# Designing a Minibinder Against a Bacterial MoaD/ThiS Family Protein

The target is a MoaD/ThiS family protein from Bacteria, and the binder is a 75-residue minibinder.

Target sequence: MRCWTTIMPAGAGQMTASQGRKNWQSSALTDTITIRLFSTLGRFARGGKTEFDLEWHPGMQVQDVLNILKIPETAERVILVNSRYSEPDKELLPQDTIVLFPPMTGG

Starting binder sequence: PSARDVINAGHRAENGSKKDQERMIKMAIRYVKAKGDKRTVKRLKRLYKKFLKSKDPKRIMQKAMSNFVMFLKNQ

Structure prediction before any mutation:
């Protein structure tokens, strides 16, 4: 009969003493959403990029994205979250992809 | 193809070649056909025919993408 002995490495490395502290450094590692701007909505791009990431926060909605990008209500847009039609009050999750497309483009 | 695949192809087509644009239109047709919307398939196929002969194929591709996005909205 063969027995397996699992050898566990001793202790984890030293961690920071404060675990309950809210800080941006932790957010920079994991929680983002991706924004894609189609066609004429590219004029609201950050740094000329029509695809970019924003930091995600709990409770974040599509409306918050529109506010960050300064996209006014007069700029008509169709909102897709993960390829499904959505409204500005749609709550976002980490790794969501938000596509903004102008309706009735050319035609 | 999934709706995500079509949208990704559309994004590539915005800055891509005529082959990228053609690929998006074909994927959109395949997707909508699988959903059973014969009217939208007919519109997309008409746009595809125009795309192949167009002097401005990107503009026709953008019309196809608009039709696809509207299909997703009405789904």
């Amino acid at each position: 009969m063969r027995c397996w002995t699992t050898i566990m490495p001793a202790g984890a490395g030293q961690m920071t003493a404060s675990q309950g502290r809210k800080n941006w450094q932790s957010s920079a590692l994991t929680d983002t959403i991706t924004i894609r701007l189609f066609s004429t909505l590219g004029r609201f791009a950050r740094g000329g990029k029509t695809e970019f990431d924003l930091e995600w926060h709990p409770g974040m909605q599509v409306q918050d994205v529109l506010n960050i990008l300064k996209i006014p209500e007069t700029a008509e847009r169709v909102i897709l979250v993960n390829s499904r039609y959505s409204e500005p009050d749609k709550e976002l999750l980490p790794q969501d992809t938000i596509v903004l497309f102008p309706p009735m483009t050319g035609g | 193809p999934s709706a995500r695949d079509v949208i990704n192809a559309g994004h590539r087509a915005e800055n891509g070649s005529k082959k990228d644009q053609e690929r998006m239109i074909k994927m959109a047709i395949r997707y909508v056909k699988a959903k059973g919307d014969k009217r939208t398939v007919k519109r997309l196929k008409r746009l595809y025919k125009k795309f192949l002969k167009s002097k401005d194929p990107k503009r026709i591709m953008q019309k196809a993408m608009s039709n696809f996005v509207m299909f997703l909205k009405n789904q």

Structures and binding effects alike are computed estimates, and none of them has been tested in an experiment.

## 1. R4Q with K73F

The first design changed both ends of the binder. Arg4, in the binder's first helix, had only a marginal contact with the target's Ser83. Lys73, in the binder's fourth helix, lay against the target's Tyr85, a loop residue. R4Q swaps a positive charge for a neutral amide, and K73F swaps a long charged chain for an aromatic ring.

This design is predicted to bind far worse than the parent sequence, which was kept. The model no longer placed the binder reliably, so no new contacts can be read for Gln4 or Phe73. Both mutations remove a positive charge, which may have contributed, but the pair cannot be separated.

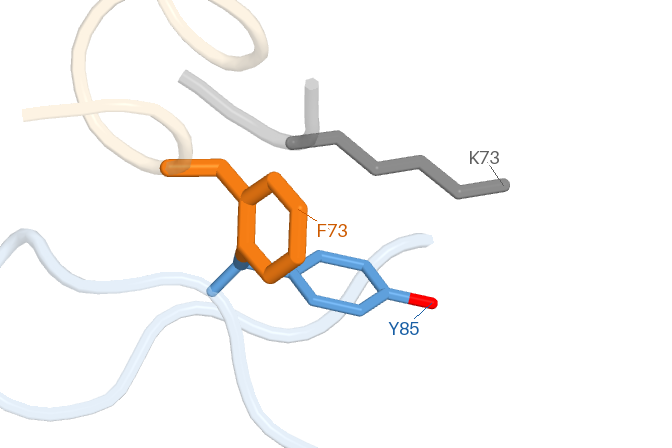
Close-up of K73F, with the old side chain in gray, the new one in orange and the target's Tyr85 in blue. Here and below, any dashes link polar atoms that lie close in one sampled model; the description keeps to bonds found in a majority of the models.

## 2. I7H with V69I

Both positions here were hydrophobic and in contact with the target. The binder's Ile7, in helix 1, sat against the target's Phe38, Leu80 and Ser83. Its Val69, in helix 4, sat against Val78 and Phe101 on the target's strands. I7H introduces a polar ring, while V69I adds a single methylene group to a side chain that stays hydrophobic.

The combination is predicted to be strongly deleterious, and the parent sequence stayed in place. The binder's position on the target became uncertain, leaving no dependable contacts for either new residue. Placing polar histidine among greasy target residues is a plausible cause, though the extra bulk of Ile69 cannot be excluded.

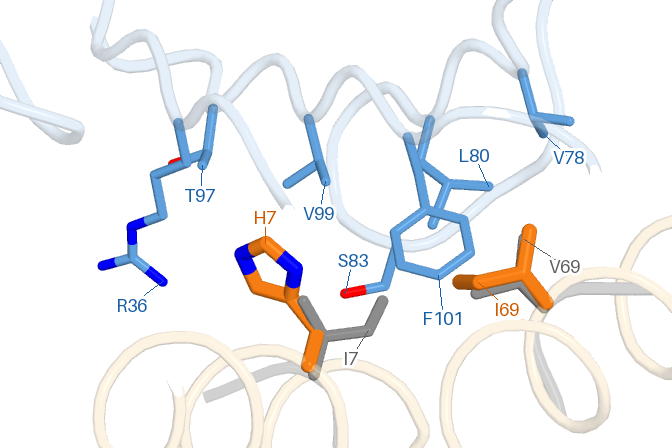
Close-up of I7H and V69I with the target's Arg36, Val78, Leu80, Ser83, Thr97, Val99 and Phe101.

## 3. K63E with L72F

Lys63, in the binder's helix 4, rested against Gly107, the last residue of the target. That glycine belongs to the C-terminal Gly-Gly tail typical of this protein family. The binder's Leu72, further along the same helix, made slight contact with the target's Leu80, Ser83 and Tyr85. K63E reverses a charge, and L72F puts a larger aromatic ring in place of leucine.

The design is predicted to bind worse than the parent sequence and was not carried forward. Its modeled complex was too uncertain to show what Glu63 or Phe72 touched. Either the reversed charge or the added bulk could be responsible.

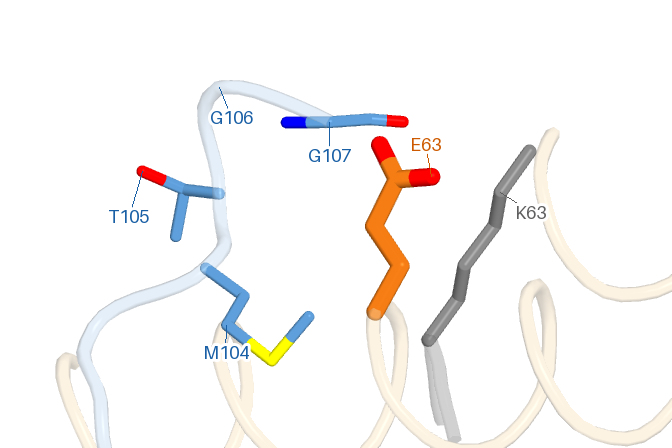
Close-up of K63E with the target's Met104, Thr105, Gly106 and Gly107.

## 4. N8Y with K73H

Asn8, in the binder's helix 1, formed a hydrogen bond with the target's Arg36, a strand residue. Lys73 of the binder again started out against the target's Tyr85. N8Y replaces a small amide with a large phenol, and K73H replaces the flexible lysine with a shorter ring that is mostly uncharged at neutral pH.

Predicted binding fell far below that of the parent sequence, which remained the basis for further changes. Once more the model gave no trustworthy placement, so the fate of the Arg36 hydrogen bond is unknown. Tyrosine's size may be a poor fit where asparagine had been, but K73H changed at the same time.

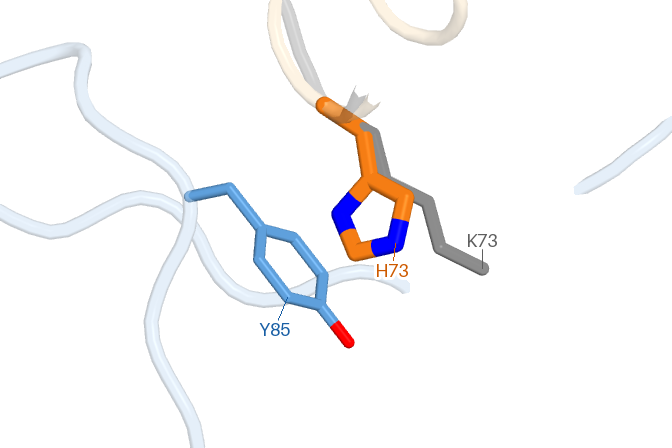
Close-up of K73H, laid onto the earlier design's placement, with the target's Tyr85.

## 5. E14D with Q62L

Glu14, in the binder's helix 1, packed on the target's Phe38. Gln62, in the binder's helix 4, had no steady contact with the target. E14D keeps the negative charge on a side chain one methylene shorter, and Q62L trades a polar amide for a hydrophobic group.

The two mutations together are predicted to be beneficial, and this design became the new parent sequence. In the model, Asp14 still packed on Phe38 and its side chain gained a hydrogen bond to the backbone of the target's Ser39. Leu62 now packed on the target's Met104, a pairing of two hydrophobic side chains. Both changes added contacts, so the gain cannot be assigned to one of them.

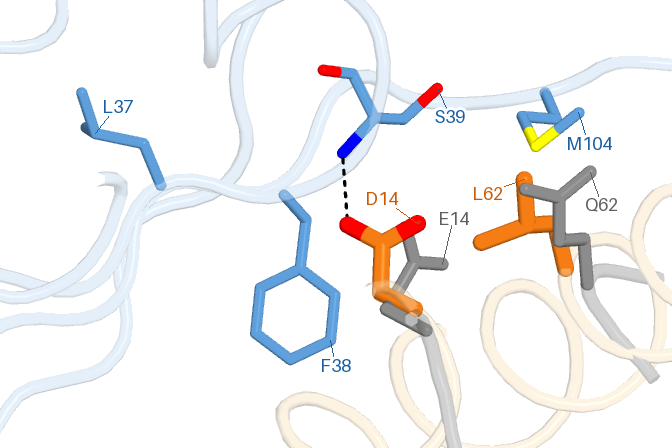
Close-up of E14D and Q62L with the target's Leu37, Phe38, Ser39 and Met104.

## 6. I7V with K73H

In the new parent sequence, the binder's Ile7 packed on the target's Leu80 and Ser83, and its Lys73 still lay against Tyr85. I7V shortens a hydrophobic side chain by one carbon. K73H brought histidine to position 73 again, this time with a different partner.

The result is predicted to bind far worse, so the parent sequence was unchanged. Yet Val7 still reached Leu80 and Ser83, and His73 still reached Tyr85. The visible loss was elsewhere: the binder's Leu62 no longer packed on the target's Met104. Valine's smaller size may fill the space less well, but the contacts do not fully explain so large a drop.

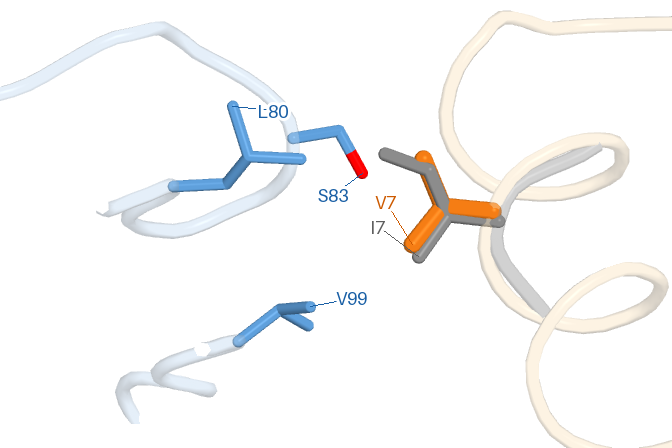
Close-up of I7V with the target's Leu80, Ser83 and Val99.

## 7. R43Y with K50F

Both residues belong to the binder's helix 3, and neither Arg43 nor Lys50 had a steady contact with the target. R43Y and K50F each replace a positively charged side chain with an aromatic one.

This design is predicted to bind worse than the parent sequence and was set aside. Tyr43 and Phe50 made no steady target contacts either, so the interface gives no direct explanation. One possibility is that the lost positive charges mattered at longer range or to the binder itself.

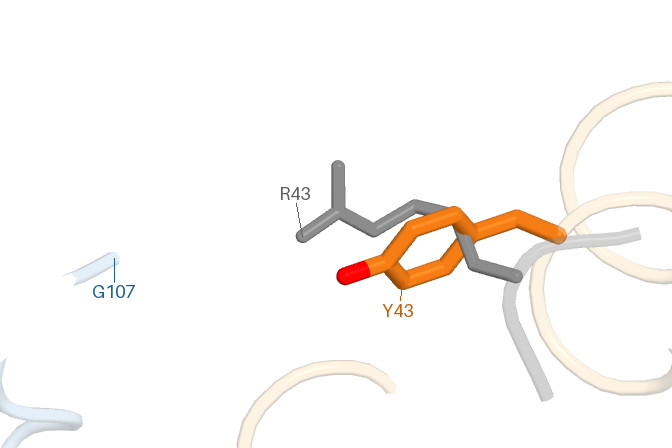
Close-up of R43Y with the target's Gly107.

## 8. K63A with L72V

In the parent sequence, the binder's Lys63 packed on the target's Gly107 and hydrogen-bonded to its backbone. Leu72 had only a light contact with the target's Ser83. K63A cuts the lysine back to a methyl group, and L72V makes a smaller hydrophobic side chain. Both sites are in helix 4.

The pair is predicted to be neutral, and the parent sequence was retained. Ala63 lost its steady contact with the target, while Val72 lightly touched Leu80 as well as Ser83. The Lys63 contact may therefore contribute little, although a small loss there could have been offset by a small gain at position 72.

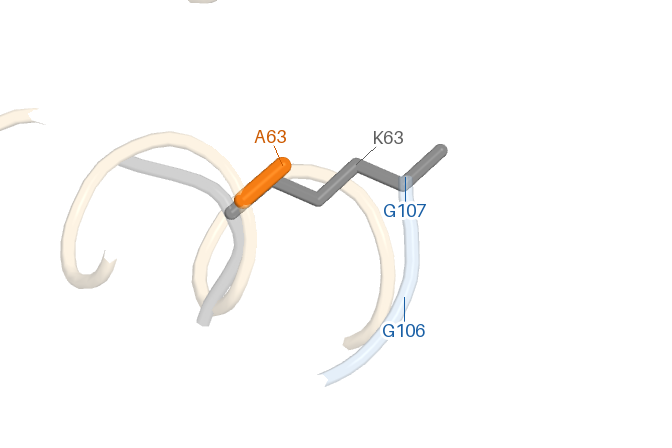
Close-up of K63A with the target's Gly106 and Gly107.

## 9. D14V with K50R

Asp14 of the binder packed on the target's Phe38 and hydrogen-bonded through its side chain to the backbone of Ser39. Lys50, in helix 3, had no steady target contact. D14V substitutes a hydrophobic side chain that cannot form that hydrogen bond, whereas K50R preserves the positive charge.

Predicted binding was far worse, and the parent sequence carried on. The model lost confidence in how the two proteins fit together, so the contacts of Val14 and Arg50 are unknown. Losing the acid at position 14 is the likelier cause, since the other mutation conserves charge at a site without contacts, but that remains an inference.

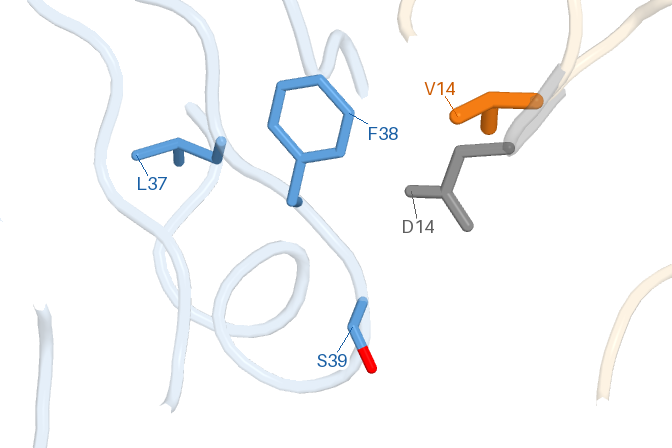
Close-up of D14V with the target's Leu37, Phe38 and Ser39.

## 10. K50V with L62P

Lys50 of the binder had no steady contact with the target, while Leu62, in helix 4, packed on the target's Met104. K50V removes a charge from helix 3. L62P puts proline, a residue that generally disfavors helix interiors, into helix 4.

The mutations are predicted to be highly deleterious in combination, leaving the parent sequence as it was. Val50 made no steady target contact, and Pro62 kept only a faint one, with Gly107. Nearby in helix 4, the binder's Ser66 also lost its packing on the target's Phe101. A disturbed helix would fit these losses, though K50V may have added to them.

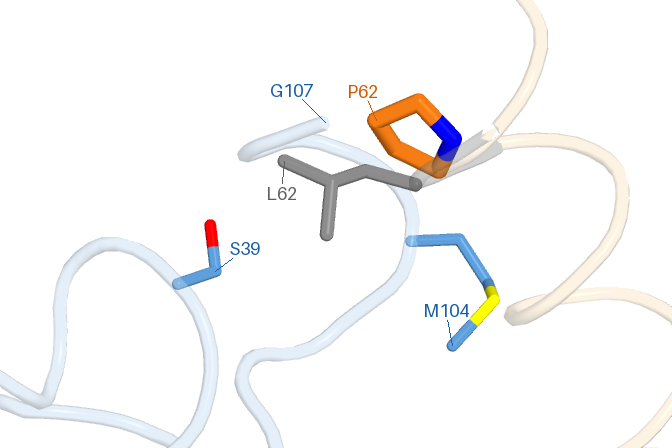
Close-up of L62P with the target's Ser39, Met104 and Gly107.

## 11. H11F with D56K

His11, in the binder's helix 1, packed on the target's Arg36, Phe38 and Thr50, and hydrogen-bonded to Thr50, including its backbone. Asp56, in a binder loop, had no steady target contact. H11F exchanges a polar ring for a purely hydrophobic one, and D56K turns a negative charge into a positive one.

This design is predicted to bind far better, and it became the parent sequence. The binder shifted on the target. Phe11 gave up the Thr50 contacts and packed on Arg36, Leu37, Phe38 and Val99. Leu62 moved from Met104 to Phe38, and Ser66 lost Phe101. Phenylalanine's hydrophobic ring suits its new neighbors and probably helped, but D56K, still without a steady contact, cannot be ruled out as a contributor.

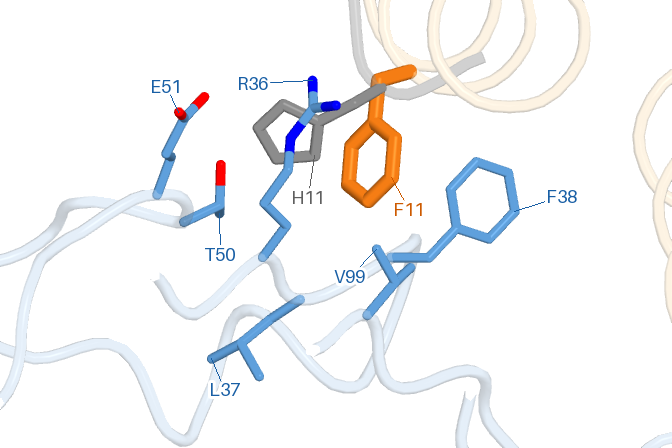
Close-up of H11F with the target's Arg36, Leu37, Phe38, Thr50, Glu51 and Val99.

## 12. F11R with S66R

Phe11 of the binder now packed on the target's Arg36, Leu37, Phe38 and Val99. Ser66, in helix 4, packed on the target's Met104. Both mutations, F11R and S66R, bring in a long, positively charged side chain.

Together they are predicted to weaken binding greatly, and the parent sequence was kept. The complex could no longer be modeled with confidence, so neither arginine has readable contacts. A positive charge at position 11 would sit poorly beside the target's own Arg36 and its hydrophobic neighbors. Added bulk at position 66 might also have done harm.

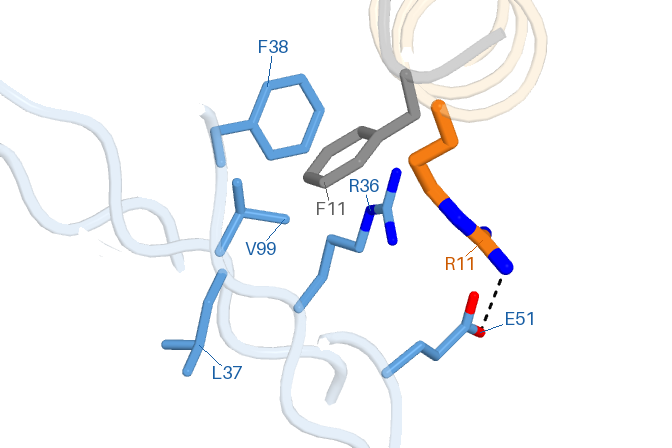
Close-up of F11R with the target's Arg36, Leu37, Phe38, Glu51 and Val99.

## 13. R12K with L72V

Arg12, in the binder's helix 1, had no steady target contact. Leu72 touched the target's Leu80, Ser83 and Tyr85 only lightly. R12K conserves the positive charge, and L72V repeats the smaller hydrophobic side chain at position 72, now on a changed background.

The design is predicted to bind better than its predecessor and took over as the parent sequence. Lys12 still made no steady contact, while Val72 packed more firmly on Leu80 and no longer touched Ser83 or Tyr85. A compact hydrophobic side chain beside Leu80 is a reasonable explanation, but the share due to R12K is unknown.

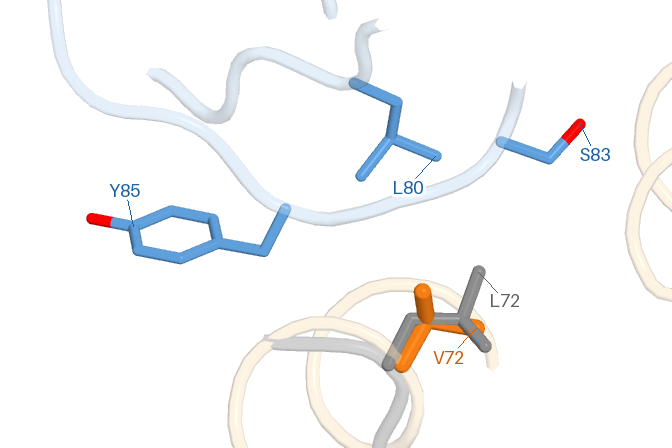
Close-up of L72V with the target's Leu80, Ser83 and Tyr85.

## 14. F11W with D14H

Phe11 of the binder packed on the target's Arg36, Leu37, Phe38 and Val99. Asp14 packed on Phe38 and hydrogen-bonded to the backbone of Ser39. F11W retains an aromatic side chain but enlarges it, and D14H replaces the acid with a ring that can still form hydrogen bonds.

Predicted binding dropped sharply, so the parent sequence stood. His14 kept both of Asp14's contacts. Trp11 held on to Arg36, Leu37 and Phe38 but exchanged Val99 for Thr50 and Glu51. Other binder residues rearranged: Ile7 lost Val99, Leu62 lost Phe38 and Val72 lost Leu80, while Arg4 gained Ser83, Ser66 gained Phe101 and Val69 gained Leu80. Tryptophan's size may have forced this reshuffling, with D14H a possible contributor.

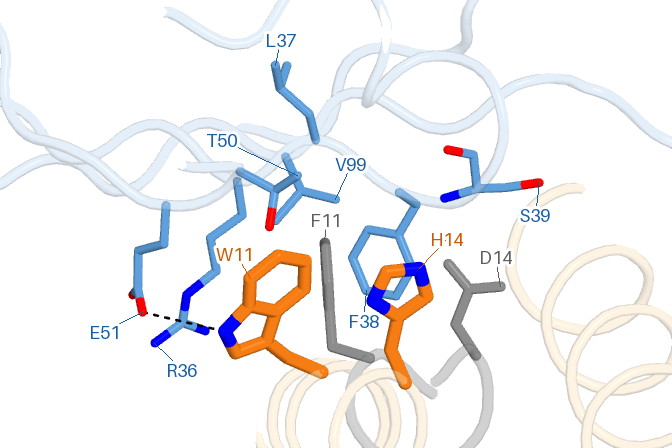
Close-up of F11W and D14H with the target's Arg36, Leu37, Phe38, Ser39, Thr50, Glu51 and Val99.

## 15. G10W with F11Q

Gly10, in the binder's helix 1, made a slight contact with the target's Phe38, next to the broader packing of Phe11 on Arg36, Leu37, Phe38 and Val99. G10W replaces the smallest residue with the largest, and F11Q replaces a hydrophobic ring with a polar amide.

These changes are predicted to be severely deleterious, and the parent sequence was not replaced. No reliable arrangement of the complex emerged, so the contacts of Trp10 and Gln11 cannot be described. Crowding at position 10 and lost hydrophobic character at position 11 are both plausible reasons.

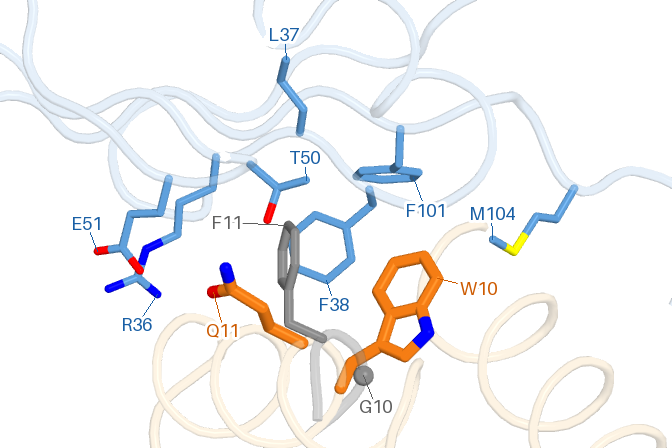
Close-up of G10W and F11Q with the target's Arg36, Leu37, Phe38, Thr50, Glu51, Phe101 and Met104.

## 16. D14S with L62D

Asp14 of the binder packed on the target's Phe38 and hydrogen-bonded to the backbone of Ser39, while Leu62 packed on Phe38 from helix 4. D14S leaves a smaller, uncharged polar side chain, and L62D puts a negative charge where there had been a hydrophobic group.

The design is predicted to bind far worse than the parent sequence, which was retained. Ser14 kept only a weak contact with Phe38 and lost the hydrogen bond to Ser39. Asp62 had no steady target contact. Both mutations thus reduced contact around Phe38, consistent with the drop, but their separate effects are unknown.

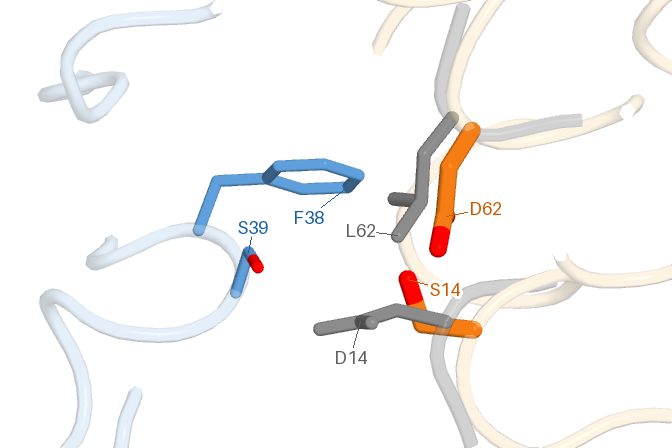
Close-up of D14S and L62D with the target's Phe38 and Ser39.

## The final design

The best design overall is the one that introduced R12K and L72V. It also carries E14D, Q62L, H11F and D56K, and it is predicted to bind far better than the starting sequence.

Final binder sequence: PSARDVINAGFKADNGSKKDQERMIKMAIRYVKAKGDKRTVKRLKRLYKKFLKSKKPKRIMLKAMSNFVMFVKNQ

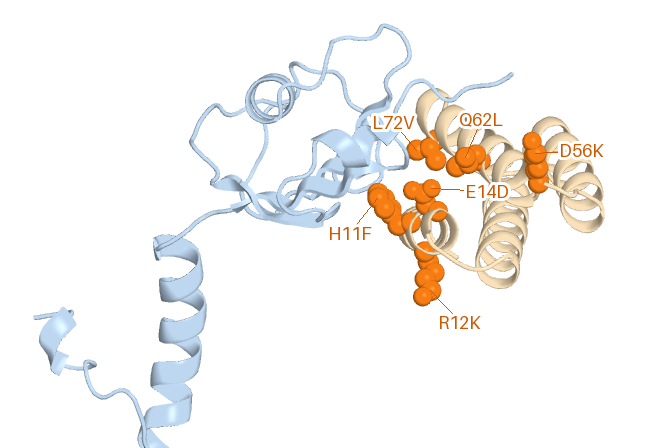
The whole final complex, with the target in pale blue, the binder in pale orange and the side chains that differ from the start as orange spheres.

## What this target wants from a binder

The predictions favor a binder whose first and fourth helices cover the target's hydrophobic strand residues, with a few polar contacts at the edge. Position 11 has the broadest contact, reaching Arg36, Leu37, Phe38 and Val99. Phenylalanine is the favored choice there. Histidine was part of weaker designs, and arginine, glutamine and tryptophan all appeared in much worse ones, which suggests a hydrophobic ring of moderate size.

Position 14 appears to want a short acid that can pack on Phe38 and hydrogen-bond to the backbone of Ser39. Valine, serine and histidine each came with large predicted losses, although always beside another mutation. Histidine kept the same contacts, so those alone do not guarantee a good design. Position 62 favors leucine; proline and aspartate are best avoided.

At position 7, isoleucine is the safer choice against Leu80, Ser83 and Val99, since designs with histidine or valine fared much worse. Position 72 seems to accept a compact hydrophobic residue: valine was neutral in one pairing and part of a gain in another, while phenylalanine appeared in a weaker design. Lysine at position 73, beside Tyr85, is worth keeping, as every design that replaced it was predicted to bind far worse, though never through that change alone.

Asn8, with its hydrogen bond to Arg36, and the hydrophobic Met65 and Val69, which face Phe101, are also sensible to preserve, but the evidence is thinner: Met65 was never varied, and the others changed only in pairs. Lys63 looks more dispensable, since alanine was tolerated alongside L72V. Across the interface, the predictions caution against placing polar or charged groups among the hydrophobic contacts and against adding bulk where the helices already sit close to the target.